# Fitting a nanobody to a MoaD family protein

How do you bind a surface where oily side chains lie among charges of both signs? This site on a MoaD family protein from Methanobacterium poses that problem: covering nonpolar groups is generally favorable, while taking water away from charged ones can be costly.

Target sequence: MPEIKFLSNLADLTGEKSLTIEYDGEVSGLIDNLDTKFKGKDFKTTIIDDAGNVKDFVKILINGNDIRGTGGLSSPVKDDDEIVIFQTLAGG

Starting nanobody: EVKLVESGGGLVQPGGSLRLSCAASGGSAIWYVMGWYRQTPGKQRDLVADIFQNGVITYGDSVKGRFTISRDNTKNTVYLQMNSLKPEDTAVYYCARFNETTVGGKLELTDYWGQGTQVTVSS

Here is the predicted structure of the unmutated complex.
Amino acid sequence: MPEIKFLSNLADLTGEKSLTIEYDGEVSGLIDNLDTKFKGKDFKTTIIDDAGNVKDFVKILINGNDIRGTGGLSSPVKDDDEIVIFQTLAGG
Amino acid sequence: EVKLVESGGGLVQPGGSLRLSCAASGGSAIWYVMGWYRQTPGKQRDLVADIFQNGVITYGDSVKGRFTISRDNTKNTVYLQMNSLKPEDTAVYYCARFNETTVGGKLELTDYWGQGTQVTVSS
């Protein structure tokens, strides 16, 4: 199962620093699954803009690599992936 | 500890160009992203551009096609080439670096900020 880590303000939002989830698919579907898990916390709208893109100051990494370099929201999530989600404007 | 030193700000006419530099000293990281943020009075800081150590670049929408971020790894320096400057680009520009660190066996985001450099675009 992929492991999802939330840093800084996203850890505060979700109430968790990390979790594992049973999931197979693309990053976009993972975000939808997480939004359902964090129902009522505005998870998806915090990281995805009105046009459906990842917000500029939000970073999503798969095994240390920014998904903007691997296919964006269409990037594949594999069984043993480590996914890190954070905002670069934390504390700013 | 990482220290960031910005330079290259100033006053320029609309349509002009400036080049900002940010030299990083100290610190080590498993990965980092480094770039530029700007702030006008009464508003939150906005992303201008950043670059991951592996070369992946993100630009803010308002600067795409006009600004170019680049990096010189031999000098730990990030540059922002600002072309076709507009009055709306007037702001304090901050260099920032974000690293992964480990505290108590867990990932923690660590951020470092420069002092800021004023860019003023005015006729």
């Amino acid at each position: 199962m992929p492991e999802i880590k939330f840093l800084s303000n996203l850890a505060d939002l979700t109430g968790e620093k990390s979790l594992t989830i049973e999931y197979d698919g693309e990053v976009s579907g993972l975000i939808d699954n997480l939004d359902t898990k964090f129902k009522g916390k505005d998870f998806k709208t915090t990281i995805i803009d009105d046009a459906g893109n990842v917000k500029d100051f939000v970073k999503i990494l798969i095994n240390g690599n920014d998904i903007r370099g691997t296919g964006g929201l269409s990037s594949p999530v594999k069984d043993d992936d480590e996914i890190v989600i954070f905002q670069t404007l934390a504390g700013g | 500890e990482v220290k960031l030193v910005e330079s290259g700000g100033g006053l320029v006419q609309p349509g002009g160009s400036l080049r900002l530099s940010c030299a990083a000293s100290g610190g080590s990281a498993i990965w980092y992203v480094m770039g530029w943020y700007r702030q006008t009075p009464g508003k939150q800081r906005d992303l201008v551009a950043d670059i991951f150590q592996n070369g992946v670049i993100t630009y803010g929408d308002s600067v795409k096609g006009r600004f170019t971020i680049s990096r010189d790894n031999t000098k730990n320096t990030v540059y922002l080439q600002m072309n076709s400057l507009k009055p709306e680009d007037t702001a304090v520009y901050y260099c920032a670096r974000f690293n992964e660190t480990t505290v108590g066996g867990k990932l923690e985001l660590t951020d470092y900020w420069g002092q800021g450099t004023q860019v003023t675009v005015s006729s």

All structures and outcomes here are model predictions, untested by experiment. Each round compares one edit with the baseline, the best design so far. Numbering is sequential along each chain rather than by antibody convention, and residues belong to the binder unless identified as the target's.

## Round 1: Thr58→His

Is the Thr58→His variant, edited in the binding loop CDR2, worse at binding than the starting baseline?

Prediction: No, it is expected to bind far better.

Thr58 hydrogen bonds to target Lys59. Histidine instead bonds to target Asp56 and Arg68 and rests against that arginine. Framework residues Tyr37 and Leu47 gain contact with target Phe57, and Asp61 no longer sits near the like charge of target Asp56. Histidine can both donate and accept hydrogen bonds, which may suit these oppositely charged partners. His58 joins the baseline.

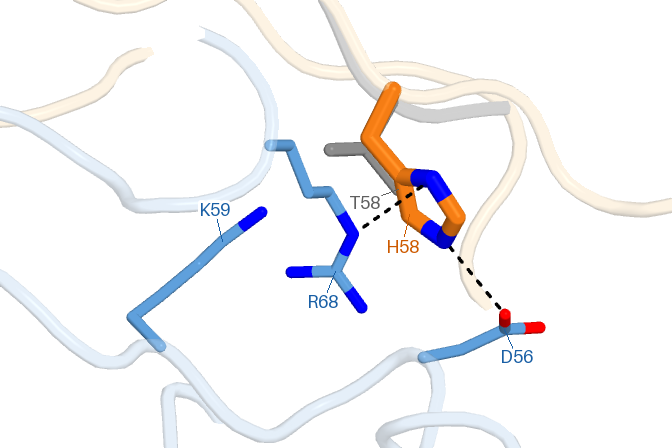
Thr58→His, with the old side chain gray, the new one orange, and target Asp56, Lys59 and Arg68 blue. Throughout, dashed lines are the polar contacts of just the one model drawn; a bond that most other predictions lack is treated as absent in the text.

## Round 2: Trp31→Tyr

Is the Trp31→Tyr variant, in CDR1, worth pursuing for binding?

Prediction: No, its modelled binding is far worse.

Trp31 touches target Leu61 and Phe86 in the starting design, but has no persistent contact in this baseline, and neither does tyrosine. Elsewhere, Val33 meets target Phe86 and Val56 leaves target Arg68. These shifts do not explain so large a loss. Trp31 stays.

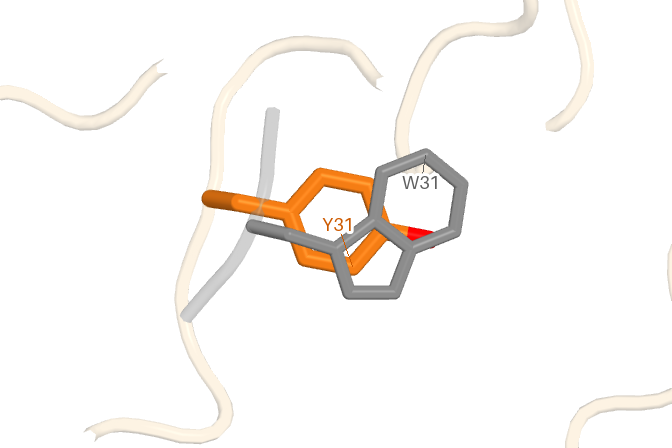
Trp31→Tyr, with no target residue near enough to draw.

## Round 3: Phe98→His

If we swap in Phe98→His in CDR3, does the binder hold onto the target any differently?

Prediction: Yes, its computed hold is much weaker.

Phe98 lies against target Thr88. The variant cannot be placed reliably on the target, so its contacts are unknown. A smaller, more polar ring may be a poor substitute for phenylalanine's nonpolar face. The baseline keeps Phe98.

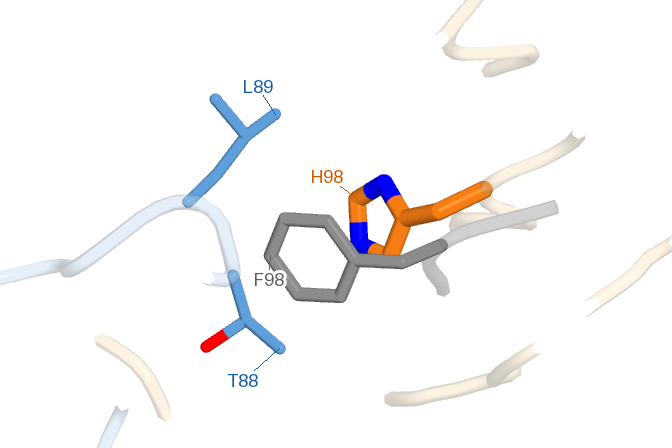
Phe98→His beside target Thr88 and Leu89.

## Round 4: Phe52→Asp

Is binding preserved, improved, or reduced following Phe52→Asp in CDR2?

Prediction: Reduced, in the model.

Phe52 covers target Lys59, Leu61 and Asp66. Aspartate trades that packing for a hydrogen bond to the backbone of target Asp66, close to that residue's negative charge. His58 also loses its bond to target Arg68. In this baseline, those costs seem to outweigh new packing by Tyr32 and Val33. The edit is set aside.

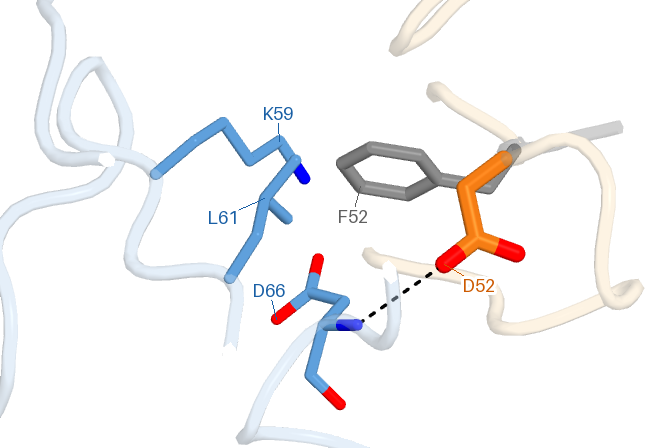
Phe52→Asp with target Lys59, Leu61 and Asp66.

## Round 5: Glu100→Ile

Is the Glu100→Ile variant, in CDR3, worse at binding than the baseline?

Prediction: No, its predicted binding is better.

Glu100 has no stable partner, whereas isoleucine settles against target Leu7 and Phe86. Replacing a charge with a branched hydrocarbon probably helps bury this oily patch. Trp31 also reaches target Gly64 and Val84, and Val33 replaces Phe52 against target Lys59, although Leu107 leaves target Leu7. Ile100 is carried forward with His58.

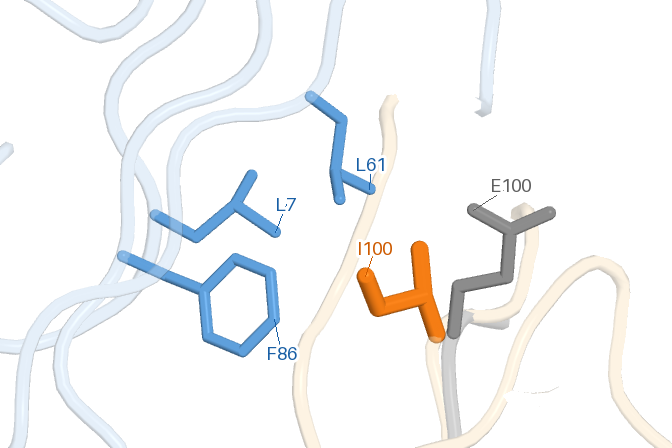
Glu100→Ile near target Leu7, Leu61 and Phe86.

## Round 6: Phe98→Gln

Is the Phe98→Gln variant worth pursuing for binding?

Prediction: No, it is computed to bind far worse.

Glutamine still touches target Thr88 and adds hydrogen bonds to the backbone of target Gln87 and Thr88. Meanwhile, Trp31 leaves target Val84 and His58 loses its bond to target Arg68. Together with the histidine result, this suggests that polar groups cannot replace the nonpolar ring. Phe98 remains.

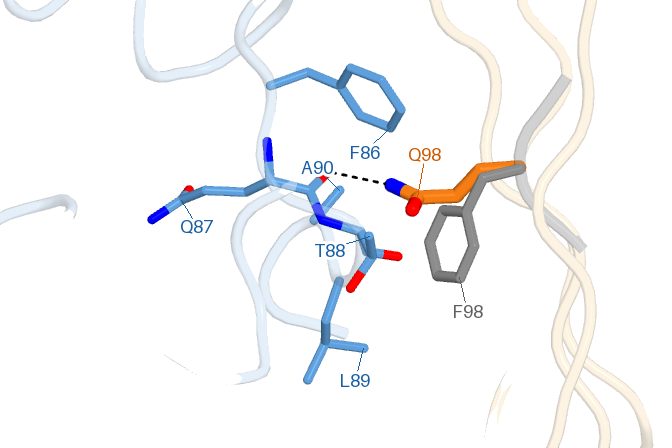
Phe98→Gln alongside target Phe86, Gln87, Thr88, Leu89 and Ala90.

## Round 7: Leu109→Asp

If we swap in Leu109→Asp in CDR3, does the binder's hold change?

Prediction: Yes, it is expected to lose much of its grip.

Leu109 nestles against target Leu7, Ser8 and Phe86. With aspartate, no dependable bound arrangement emerges. The likely difficulty is putting a charge against a mostly nonpolar patch. Leu109 is retained.

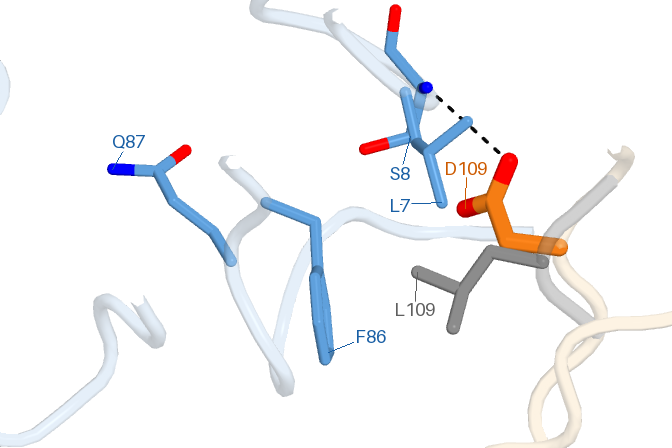
Leu109→Asp with target Leu7, Ser8, Phe86 and Gln87.

## Round 8: His58→Glu

Is binding preserved, improved, or reduced following His58→Glu?

Prediction: Modelled binding is sharply reduced.

Glutamate forms salt bridges with target Lys59 and Arg68, but replaces histidine's hydrogen bond to target Asp56 with a close approach of like charges. Leu47, Phe52 and Val56 also lose some packing. Repulsion and a looser fit plausibly outweigh the salt bridges, so check every neighbor before adding a charge. His58 stays.

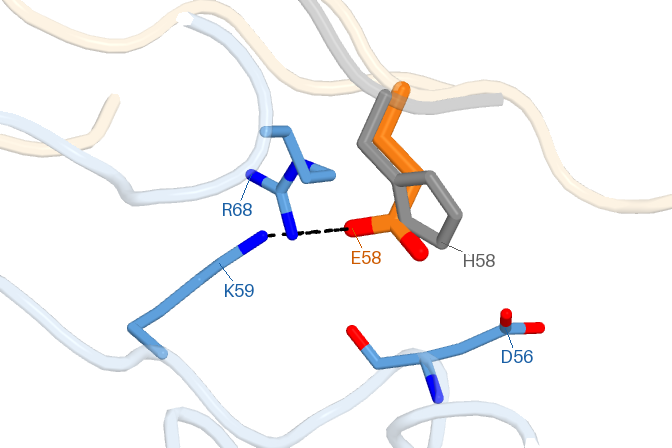
His58→Glu among target Asp56, Lys59 and Arg68.

## Round 9: Asp50→Pro

Is the Asp50→Pro variant, in CDR2, worse at binding than the baseline?

Prediction: Yes, it is predicted to be far worse.

Asp50 forms a salt bridge with target Lys59, and the variant has no trustworthy placement on the target. Losing the charge pair is a likely cause, and proline's constrained backbone may add to the cost. Asp50 is kept.

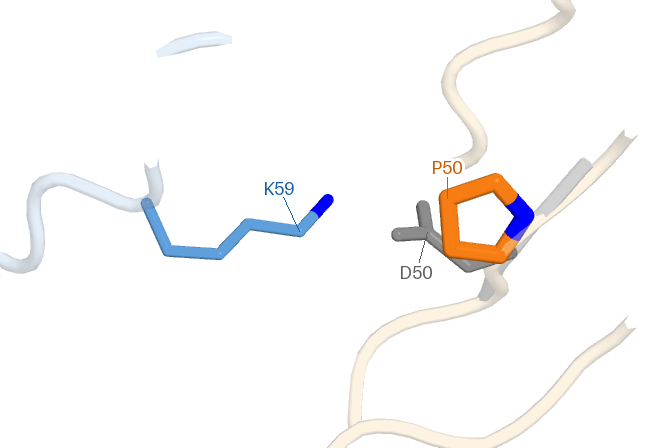
Asp50→Pro laid onto the earlier design's pose, with target Lys59.

## Round 10: Ile100→Leu

Is the Ile100→Leu variant worth pursuing for binding?

Prediction: No, it binds worse in the model.

Leucine keeps isoleucine's contact with target Leu7 but misses target Phe86. Trp31 also parts from target Val84, and Val33 from target Lys59. Since leucine and isoleucine are isomers, the position of the branch appears to matter as well as oiliness. Ile100 remains.

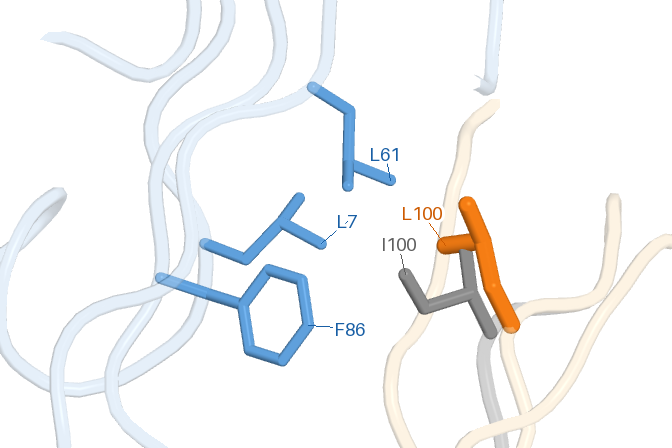
Ile100→Leu beside target Leu7, Leu61 and Phe86.

## Round 11: Val56→Arg

If we swap in Val56→Arg in CDR2, does the binder hold on any differently?

Prediction: Yes, its expected hold weakens.

Valine fits against target Asp66, Arg68 and Gly69. Arginine touches only the glycine and forms no salt bridge with the aspartate. Its length may fit poorly here, and its charge may be unwelcome near target Arg68. Val56 stays.

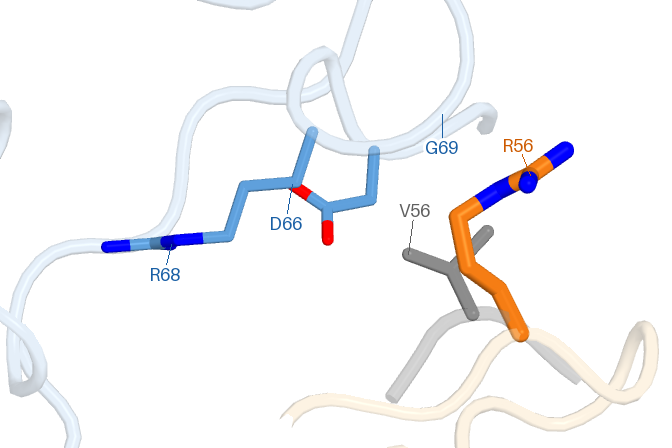
Val56→Arg near target Asp66, Arg68 and Gly69.

## Round 12: His58→Gln

Is binding preserved, improved, or reduced following His58→Gln?

Prediction: Computed binding is reduced.

Glutamine hydrogen bonds to target Lys59 and the backbone of target Asp56. It still leans on target Arg68, but lacks histidine's bond to it and the packing on target Asp56. The loss is milder than with glutamate, perhaps because a neutral amide avoids repulsion. The baseline keeps His58.

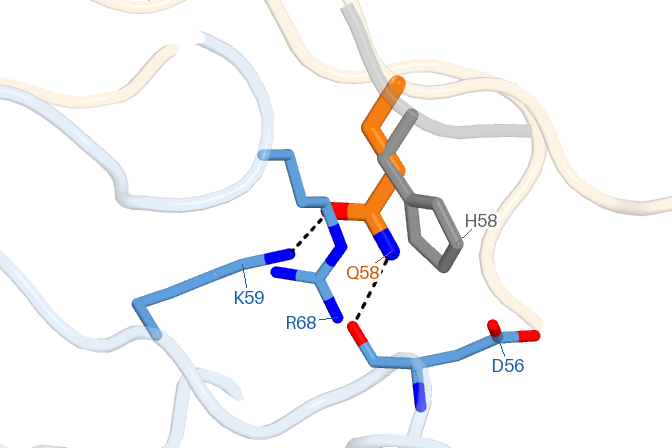
His58→Gln with target Asp56, Lys59 and Arg68.

## Round 13: Phe52→Met

Is the Phe52→Met variant worse at binding than the baseline?

Prediction: No, their predicted binding is comparable.

Methionine preserves the contacts with target Leu61 and Asp66 but not target Gly64, and His58 stops pressing against target Asp56. An aromatic ring therefore seems dispensable at position 52. With no gain, the baseline is unchanged.

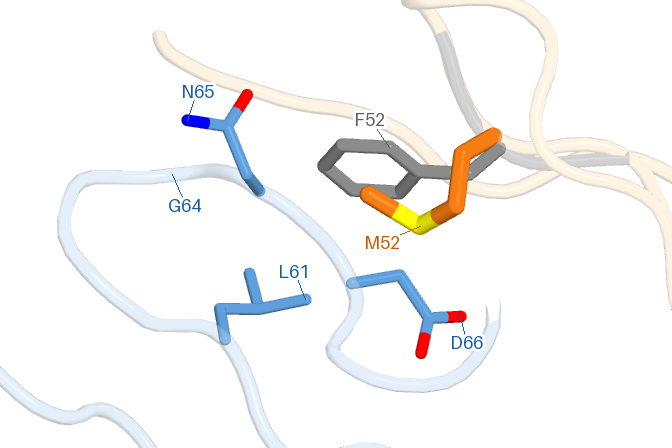
Phe52→Met beside target Leu61, Gly64, Asn65 and Asp66.

## Round 14: Val56→Tyr

Is the Val56→Tyr variant worth pursuing for binding?

Prediction: No, it is expected to bind worse.

Tyrosine retains contact with target Arg68 and Gly69 and hydrogen bonds to that arginine's backbone. However, both this position and Phe52 lose contact with target Asp66, and His58 loses its bond to target Arg68. As in round 11, a larger side chain seems to disturb the local fit. Val56 is retained.

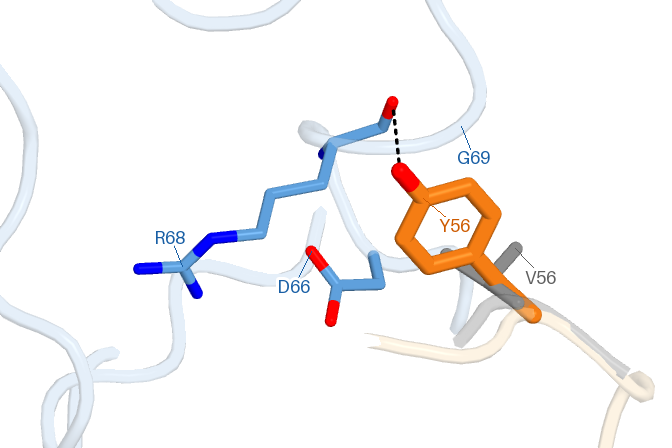
Val56→Tyr with target Asp66, Arg68 and Gly69.

## Round 15: Asp50→Arg

If we swap in Asp50→Arg, does the binder grip the target any differently?

Prediction: Yes, its modelled grip is far weaker.

The edit turns the negative partner of target Lys59 into a bulky positive one, and the variant's position on the target is uncertain. Proline and arginine both remove the acid, which points to the salt bridge as the important feature. Asp50 stays.

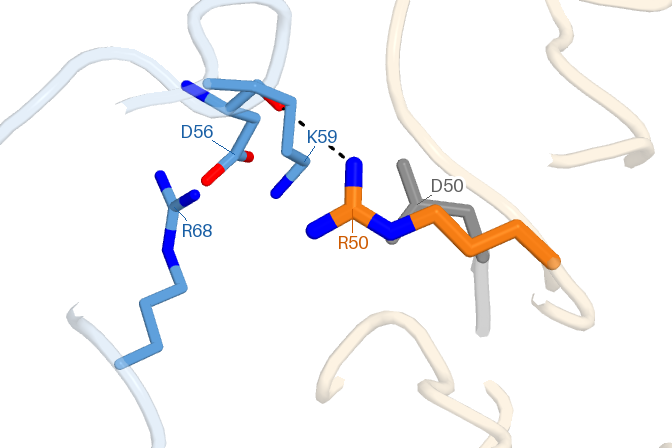
Asp50→Arg near target Asp56, Lys59 and Arg68.

## Round 16: Leu109→Tyr

Is binding preserved, improved, or reduced following Leu109→Tyr?

Prediction: Reduced, according to the model.

Tyrosine keeps leucine's contacts with target Leu7, Ser8 and Phe86 and adds hydrogen bonds to the backbone of target Gln87 and Thr88. The contacts do not explain the decline, though extra bulk or a buried hydroxyl could contribute. Leu109 remains.

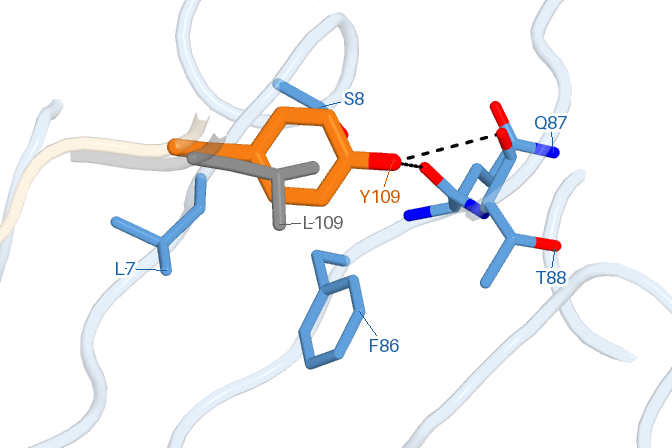
Leu109→Tyr among target Leu7, Ser8, Phe86, Gln87 and Thr88.

## Round 17: Phe52→Asp

Is the Phe52→Asp variant worse at binding than the baseline, which now carries Ile100?

Prediction: No, it is computed to bind better.

Aspartate gives up packing on target Leu61, Gly64 and Asp66 and sits near the latter's like charge, so its own contacts do not explain the gain. The benefit may be indirect: Asn54 gains a hydrogen bond to the backbone of target Gly64, and Trp31 shifts from target Gly64 and Val84 to target Phe86, which Val33 leaves.

The same edit lowers predicted binding in round 4, where the baseline differs only in having Glu100. Its effect therefore depends on the rest of the binder. Asp52 is carried forward.

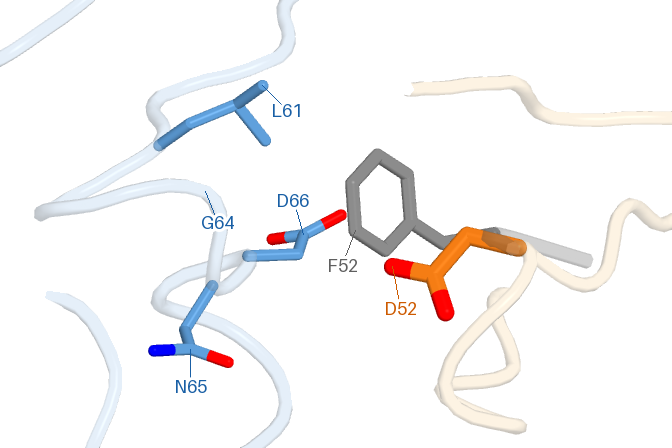
Phe52→Asp with target Leu61, Gly64, Asn65 and Asp66.

## What this target wants from a binder

The best design in the series combines Thr58→His, Glu100→Ile and Phe52→Asp. It is predicted to bind far better than the start, with a confidently modelled interface.

Final nanobody: EVKLVESGGGLVQPGGSLRLSCAASGGSAIWYVMGWYRQTPGKQRDLVADIDQNGVIHYGDSVKGRFTISRDNTKNTVYLQMNSLKPEDTAVYYCARFNITTVGGKLELTDYWGQGTQVTVSS

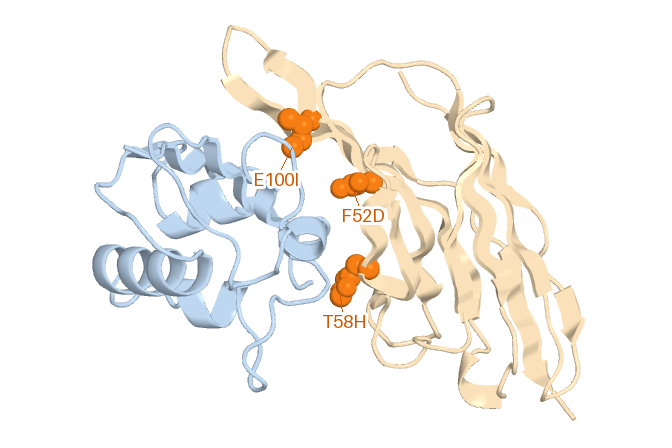
The whole final complex, with the target pale blue, the binder pale orange and side chains that differ from the start as orange spheres.

The predictions favor nonpolar side chains of particular shapes in CDR3: Ile100 and Leu109 against target Leu7 and Phe86, and Phe98 against target Thr88. They also prefer tryptophan to tyrosine at position 31, which in the final design touches target Leu61 and Phe86. Framework residues Tyr37 and Leu47 extend the interface over target Phe57, though no edit tests them.

In the charged region, the predictions favor Asp50 paired with target Lys59, His58 linking target Asp56 and Arg68, and a compact Val56. Position 52 depends on context: with Ile100 present, methionine matches phenylalanine and aspartate surpasses it, but with Glu100, aspartate falls behind.

They argue against removing the acid at 50, adding one at 58, enlarging 56, or putting polar groups at 98 and 109. On this surface, an extra hydrogen bond or salt bridge does not by itself improve predicted binding when it comes at the cost of a side chain that already fits.